# Nanobody variants against a DUF3783 domain-containing protein

The target, a DUF3783 domain-containing protein from Lachnospiraceae: MKETILLFNITDRNTKLKLERILLPLKLRIRRIPVSQYGQTLAALCGLEEPADLPSESAVTPSFSDPMMIFAGLSEMTLDRVLTGLRAQQIRIPYKAILTPTNQHWTPEECFIEIKKEHEQMHGLNQ

The starting nanobody, numbered sequentially along its chain: EVQLVESGGGLVQPGGSLRLSCAASRFALLYSYMYWVRQAPGKGLEWVSEIDEDDGSTKYPDSVKGRFTISRDNAKNTLYLQMNSLRPEDTAVYYCAAGLNSGGLLLYSLGGYRGQGTLVTVSS

Here is the predicted structure of the unmutated complex.
């Protein structure tokens, strides 16, 4: 599998520039996923399966608007460089996951919802 | 490869203290969050503490707040859980874990890691 990073809802110009500075030198497959593709599974977006037929170009309001990153097939060394770079550039993207046999069958929204549940669970447990 | 090895469990009387250790591989330290979770006999996993590796902030559920302290020794790549004022209901297998997100309950589905655990028994 080719090392791939999926980016969702990265719209802030400063954040885009900082990410490019970190990611382009690593020679990864970087996919900025348009909202029209949020109906695909993460596996399809990573090239592990054929994309589904989706309604062509109908504008779809995104089901989530927070930035999210998915890391697929990255070596430990490459992931280290990415995460270290994010920290050094003070990029805060709290919604991140590694592609797994379980979550590869999820859509981006399903993945975001699962990550958000854990954030809210932790928030609700803080006194 | 991420490796997490817990130690320091044992038998302790109510009101006593224990300090758990988690030897973490270098790769585990790159994750944004480290956690302690526990599993009491016949129960599911319960989150116990979390440390944000980026800013050092810590979080605890009410059941352990004020009694347990998570901390980290950067020089030794070791995570600690100091447990004071132990109660019989604290009896559990305690696991060290690492992940990309706050919260530790969905670790495998989101790509996190958990060690093999260390048993703490609080009993007279």
């Amino acid at each position: 599998m080719k090392e791939t990073i999926l980016l969702f809802n990265i719209t802030d110009r400063n954040t885009k520039l900082k990410l490019e500075r970190i990611l382009l030198p690593l020679k990864l497959r970087i996919r900025r996923i348009p909202v029209s593709q949020y109906g695909q599974t993460l596996a399809a977006l990573c090239g592990l399966e054929e994309p589904a037929d989706l309604p062509s170009e109908s504008a779809v309001t995104p089901s989530f608007s927070d930035p999210m990153m998915i890391f697929a097939g990255l070596s430990e060394m490459t992931l280290d460089r990415v995460l270290t770079g994010l920290r050094a550039q003070q990029i805060r993207i709290p919604y991140k996951a590694i592609l797994t046999p379980t979550n590869q069958h999820w859509t981006p929204e399903e993945c975001f919802i699962e990550i958000k549940k854990e954030h809210e669970q932790m928030h609700g447990l803080n006194q | 490869e991420v490796q997490l090895v817990e130690s320091g469990g044992g038998l302790v009387q109510p009101g006593g203290s224990l300090r758990l250790s988690c030897a973490a591989s270098r790769f585990a330290l790159l994750y944004s969050y480290m956690y302690w979770v526990r599993q009491a006999p016949g129960k599911g996993l319960e989150w116990v503490s979390e440390i944000d590796e980026d800013d050092g902030s810590t979080k605890y559920p009410d059941s352990v707040k004020g009694r347990f302290t998570i901390s980290r020794d950067n020089a030794k790549n070791t995570l600690y859980l100091q447990m004071n004022s132990l109660r019989p209901e604290d009896t559990a297998v305690y696991y060290c874990a690492a992940g990309l997100n706050s919260g530790g309950l969905l670790l495998y589905s989101l790509g996190g890691y958990r060690g093999q655990g260390t048993l703490v028994t609080v009993s007279s």

All structures and changes in binding were computed, with none measured experimentally.

## 1. Positions 27 and 106

Changing F to K at position 27 and L to E at position 106 was predicted to weaken binding, so the starting design remained the incumbent. The binder's F27, in CDR1, had rested against target E76, and its L106, in CDR3, against target E114 and E118. The variant could not be placed reliably, so repulsion between the new glutamate and that acidic pair was only a possible explanation.

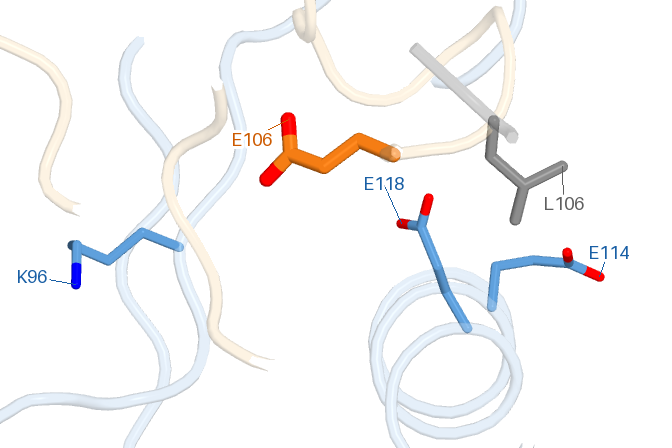
L to E at position 106, with the old side chain gray, the new one orange, and target K96, E114 and E118 blue. In every panel, a dashed line is a polar contact in that particular model; the text follows the consensus of the predictions, so the two can differ.

## 2. Positions 30 and 31

Two CDR1 edits, L to S at position 30 and Y to F at position 31, gave a predicted gain and were carried forward. Serine hydrogen-bonded to target D80, which leucine had simply leaned against, while phenylalanine kept the ring's contact with target I98 and added L83. The binder's backbone at positions 29 to 31 also formed hydrogen bonds to target R87. Both side chains seemed better matched to their surroundings, but neither could be credited alone.

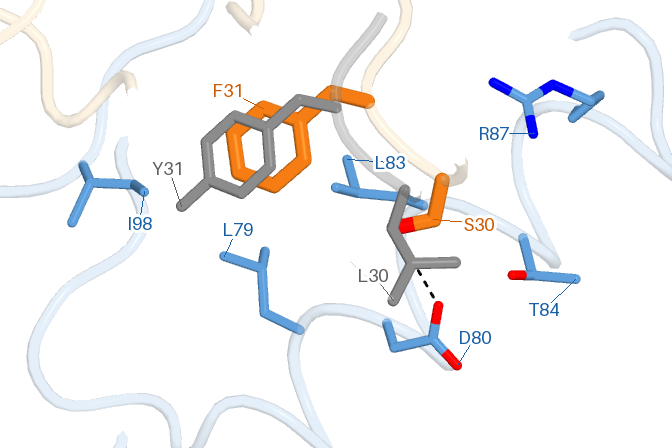
L to S at position 30 and Y to F at position 31, with target D80, L83, R87 and I98.

## 3. Positions 31 and 110

F to H at position 31 with L to S at position 110 produced a large predicted loss. Histidine still met target L83 but no longer I98. In CDR3, the binder's L110 had nestled against target A97 and I115 and made a main-chain hydrogen bond with I98, whereas serine only grazed the site. Both edits put polar groups against hydrophobic surface, a likely source of the cost.

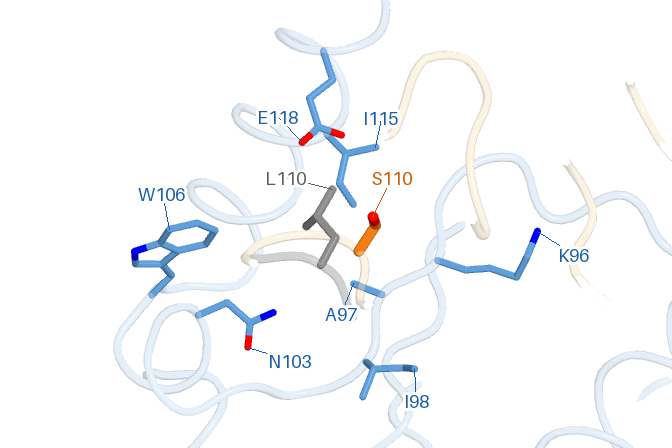
L to S at position 110, with target A97, I98 and I115.

## 4. Positions 27 and 50

The variant with F to N at position 27 and E to Q at position 50 was predicted to bind more tightly and became the incumbent. Asparagine touched only target D80, where phenylalanine had also reached E76 and L79. In CDR2, glutamine settled against target M122, while the previous incumbent's glutamate had lacked a consistent partner. A neutral amide is plausibly easier to bury beside methionine than a carboxylate.

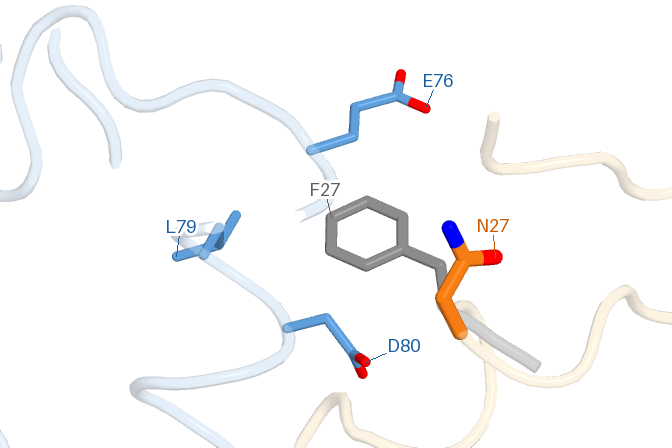
F to N at position 27, with target E76, L79 and D80.

## 5. Position 27

Reverting N to F at position 27 left predicted binding essentially unchanged, and asparagine stayed. The ring regained target E76 and L79, but other contacts lapsed, including those of binder Y113 and F31 with these same residues. The tie suggested that the binder's Q50 had supplied the preceding gain.

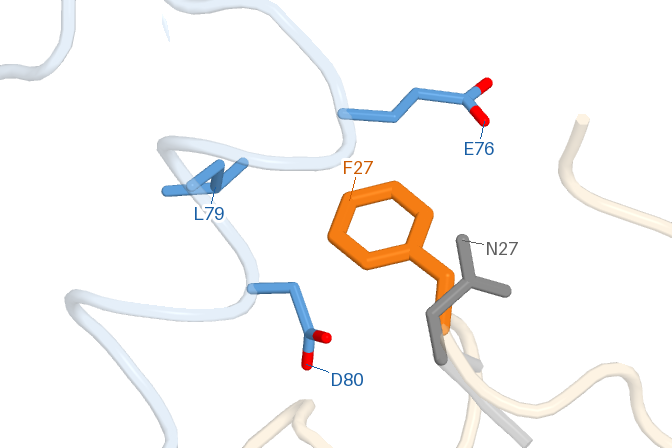
N to F at position 27, with target E76, L79 and D80.

## 6. Positions 53 and 101

E to N at position 53 and N to P at position 101 were together predicted to weaken binding greatly. The binder's E53, in CDR2, had only brushed target R87, but its N101, in CDR3, had hydrogen-bonded to the backbone of target K96 and lain against I115. Proline cannot donate a hydrogen bond and restricts the loop, making it the likelier culprit, although no dependable model of the complex emerged.

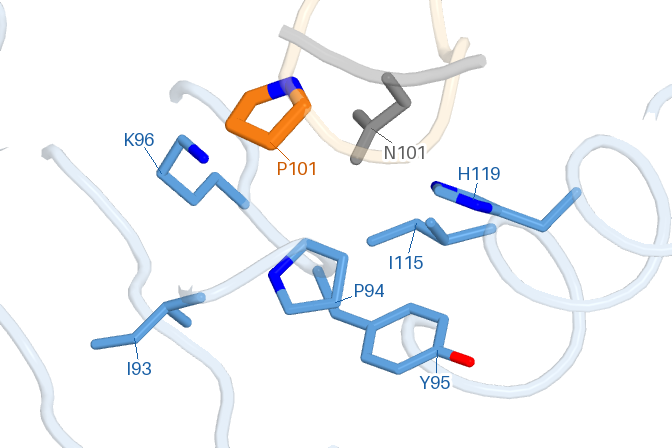
N to P at position 101, overlaid on the incumbent's pose, with target K96 and I115.

## 7. Position 32

S to P at position 32 was predicted to strengthen binding, and the edit joined the incumbent. Both residues made only glancing contact with target R87 and K96, so local contacts did not explain the result. Proline may have steadied CDR1 in its bound shape. Elsewhere, the backbone of binder G104 gained a hydrogen bond to target E118.

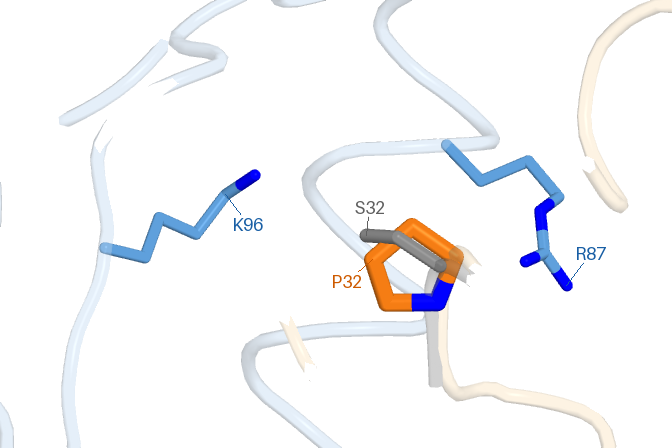
S to P at position 32, with target R87 and K96.

## 8. Positions 100 and 111

Pairing L to E at position 100 with G to T at position 111, both in CDR3, brought a large predicted loss. The binder's L100 had sat among target F71, L83, K96, A97 and I98, while its G111 had skimmed target I98 and T100. Burying a charge in the leucine's mostly hydrophobic pocket would probably be costly, but the variant's placement was uncertain and threonine may also have contributed.

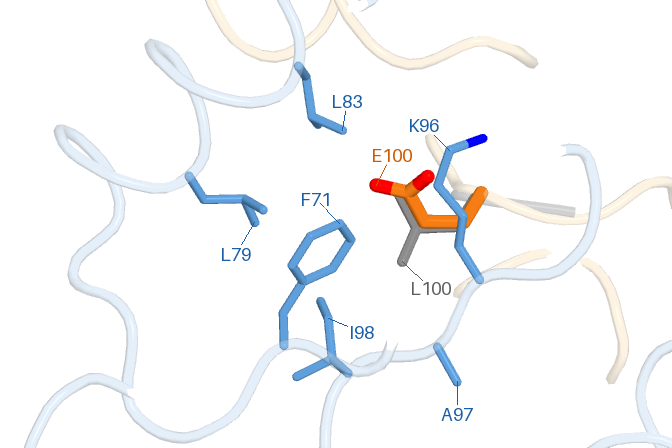
L to E at position 100, overlaid on the incumbent's pose, with target F71, L83 and I98.

## 9. Position 30

With S to Y at position 30, the nanobody was predicted to bind much more weakly. Tyrosine lay across target D80 and T84 and kept the backbone bond to R87, but serine's hydrogen bond to D80 was gone. Binder Y113 also lost its packing against target E76. This spot on the helix appeared to favor a small polar partner over a bulky ring.

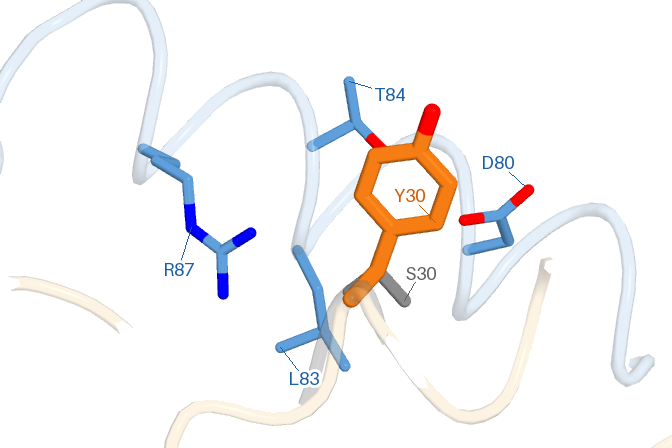
S to Y at position 30, with target D80, T84 and R87.

## 10. Position 109

S to G at position 109, in CDR3, led to a predicted loss. Serine had rested on target W106 while its backbone hydrogen-bonded to target T100 and N103. Glycine kept only the bond to N103, suggesting that even a small side chain helped seat this stretch of the loop.

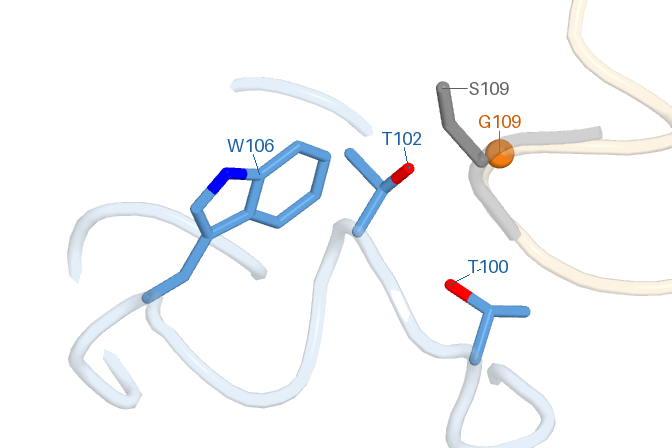
S to G at position 109, with target T100, T102 and W106.

## 11. Positions 30 and 33

S to L at position 30, combined with Y to T at position 33, was predicted to weaken binding sharply. Leucine could not reproduce serine's side-chain hydrogen bond to target D80. The CDR1 tyrosine had scarcely reached target H119, though it might have supported the binder's own loops. The variant had no trustworthy bound arrangement, and the two effects could not be separated.

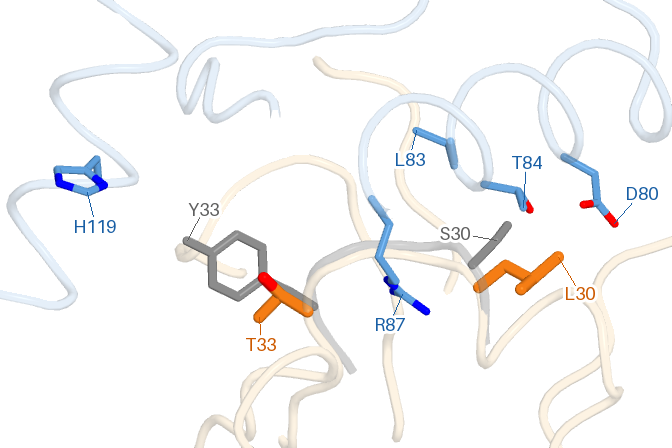
S to L at position 30 and Y to T at position 33, with target D80, R87 and H119.

## 12. Position 27

The variant carrying N to H at position 27 was predicted to bind more weakly. Histidine kept the contact with target D80 and added a hydrogen bond to it, and binder D54 gained a salt bridge to target R92. Against that, binder Y113 lost its hydrogen bond to target E76. These mixed changes offered no clear explanation.

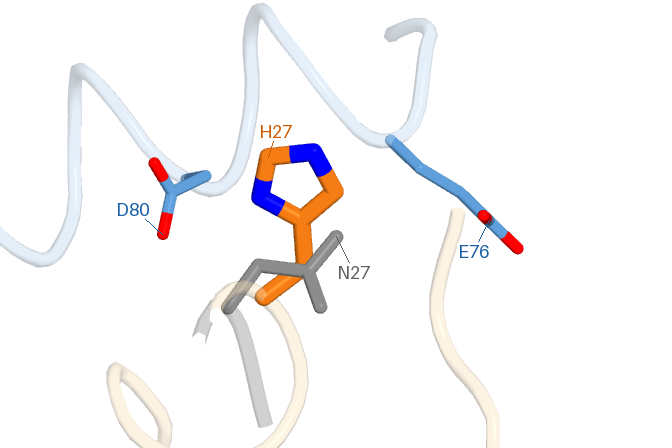
N to H at position 27, with target E76 and D80.

## 13. Positions 58 and 103

T to L at position 58 and G to Y at position 103 made no appreciable difference to predicted binding, and neither was kept. Position 58, in CDR2, had no lasting contact either way. In CDR3, tyrosine spread over target E118, Q121 and M122, a surface glycine had hardly touched. New polar contacts formed with target R92, while binder K59 lost its bond to the backbone of target M122. The added contact brought no evident net benefit.

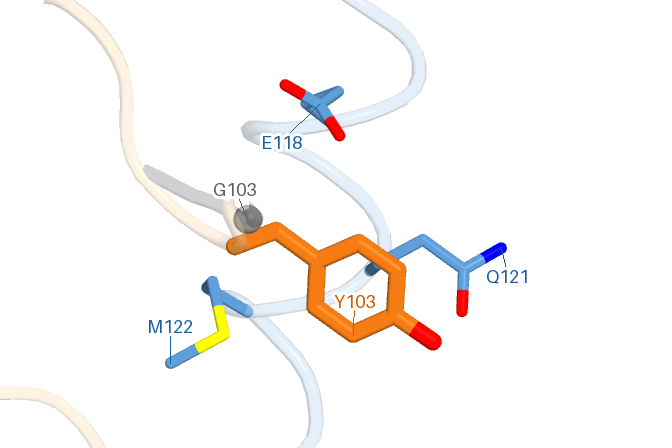
G to Y at position 103, with target E118, Q121 and M122.

## 14. Position 111

G to Y at position 111 caused a large predicted loss. Glycine had lightly touched target I98 and T100, but tyrosine found no stable partner, and nearby binder S109 lost its backbone bond to target T100. Binder K59 and S102 also gave up interactions with target M122. The ring may have forced the loop to sit differently.

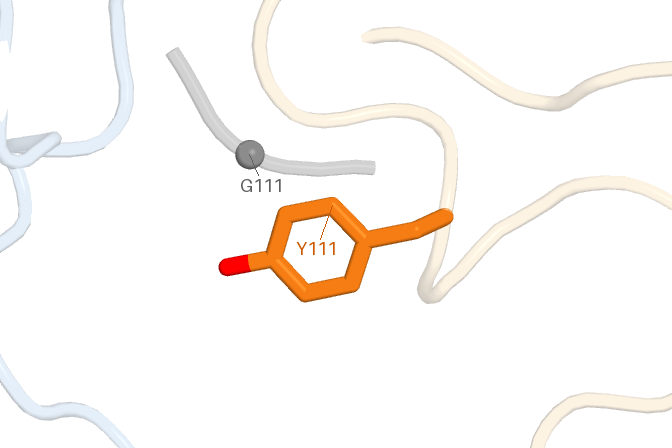
G to Y at position 111, with the incumbent overlaid on the variant's pose and no target residue near enough to draw.

## 15. Position 111

G to V at position 111 was predicted to weaken binding severely. Valine made no persistent contact where glycine had skimmed the target, and backbone hydrogen bonds disappeared between binder S109 and target N103 and between binder L110 and target I98. Since the threonine, tyrosine and valine variants all fared poorly, the loop probably depended on glycine's small size or backbone freedom.

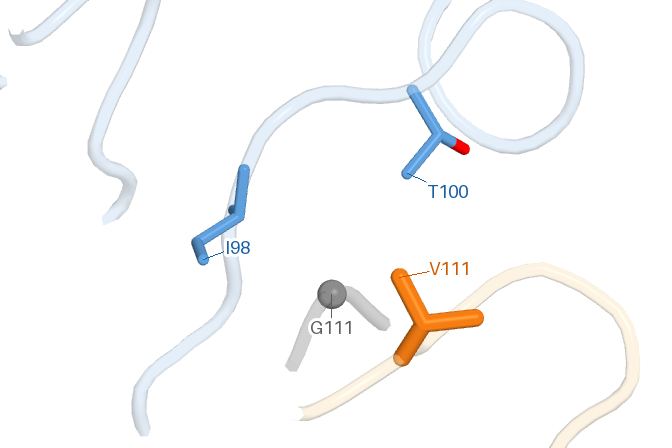
G to V at position 111, with target I98 and T100.

## 16. Positions 100 and 109

After L to R at position 100 and S to Y at position 109, the nanobody was predicted to bind far more weakly. Its position on the target could not be established. Arginine, like glutamate earlier, would bring charge into the pocket that leucine had filled beside target F71, L83 and I98. Tyrosine might also crowd target W106, where serine had fitted.

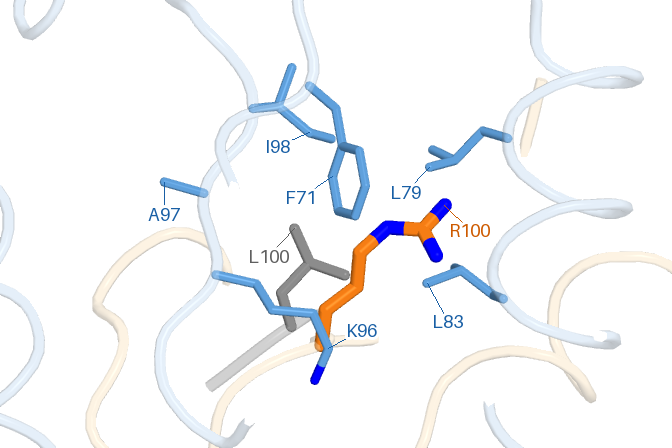
L to R at position 100, overlaid on the incumbent's pose, with target F71, L83 and I98.

## 17. Position 59

K to V at position 59, in CDR2, left predicted binding about the same, and the incumbent stood. Lysine had touched target M122 and hydrogen-bonded to its backbone, whereas valine lay against target M122, L125 and N126. Binder G104 lost its backbone bond to target E118. Broader packing may have offset the missing hydrogen bonds.

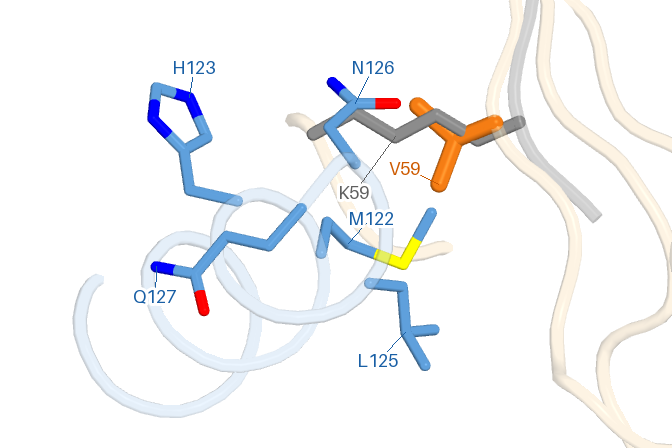
K to V at position 59, with target M122, L125 and N126.

## The final design and what the predictions favor

The best design was variant 7, predicted to bind far more tightly than the start. It carried F to N at position 27, L to S at position 30, Y to F at position 31, S to P at position 32 and E to Q at position 50.

Its sequence: EVQLVESGGGLVQPGGSLRLSCAASRNALSFPYMYWVRQAPGKGLEWVSQIDEDDGSTKYPDSVKGRFTISRDNAKNTLYLQMNSLRPEDTAVYYCAAGLNSGGLLLYSLGGYRGQGTLVTVSS

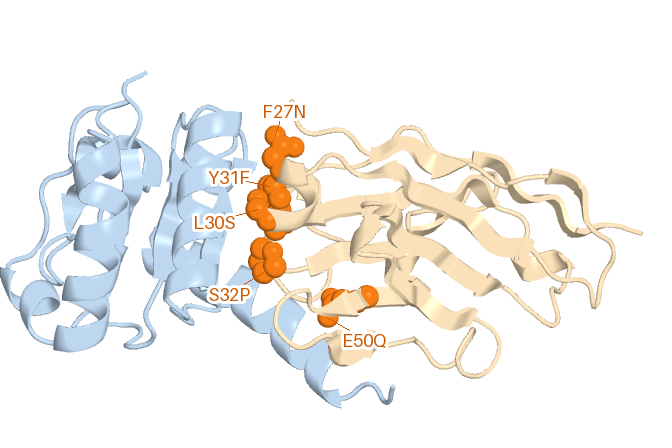
The final complex, with the target pale blue, the binder pale orange and side chains that differ from the start as orange spheres.

In CDR3, the predictions favor leucine at position 100 for the pocket around target F71, L83 and I98, and leucine at 110 against target A97 and I115. Around these hydrophobic anchors they favor asparagine at 101 bonding to the target's backbone, serine at 109 beside target W106, and glycine at 111. The binder's backbone from 104 to 106 engages target E118.

In CDR1, they favor a small hydrogen-bonding residue at 30 facing target D80, phenylalanine at 31 and proline at 32, with the loop's backbone bonded to target R87. Salt bridges from binder R26 to target D80 and from binder D54 to target R87 flank this patch, though neither binder residue was varied. In CDR2, neutral glutamine at 50 appears preferable beside target M122.

The predictions argue against bulk at binder position 30, histidine at 27, glycine at 109 and a side chain at 111. Less directly, since the evidence came from paired edits, they disfavor charge at 100, proline at 101, an acid at 106 and a small polar residue at 110. Extra packing from positions 27, 59 and 103 brought no predicted gain.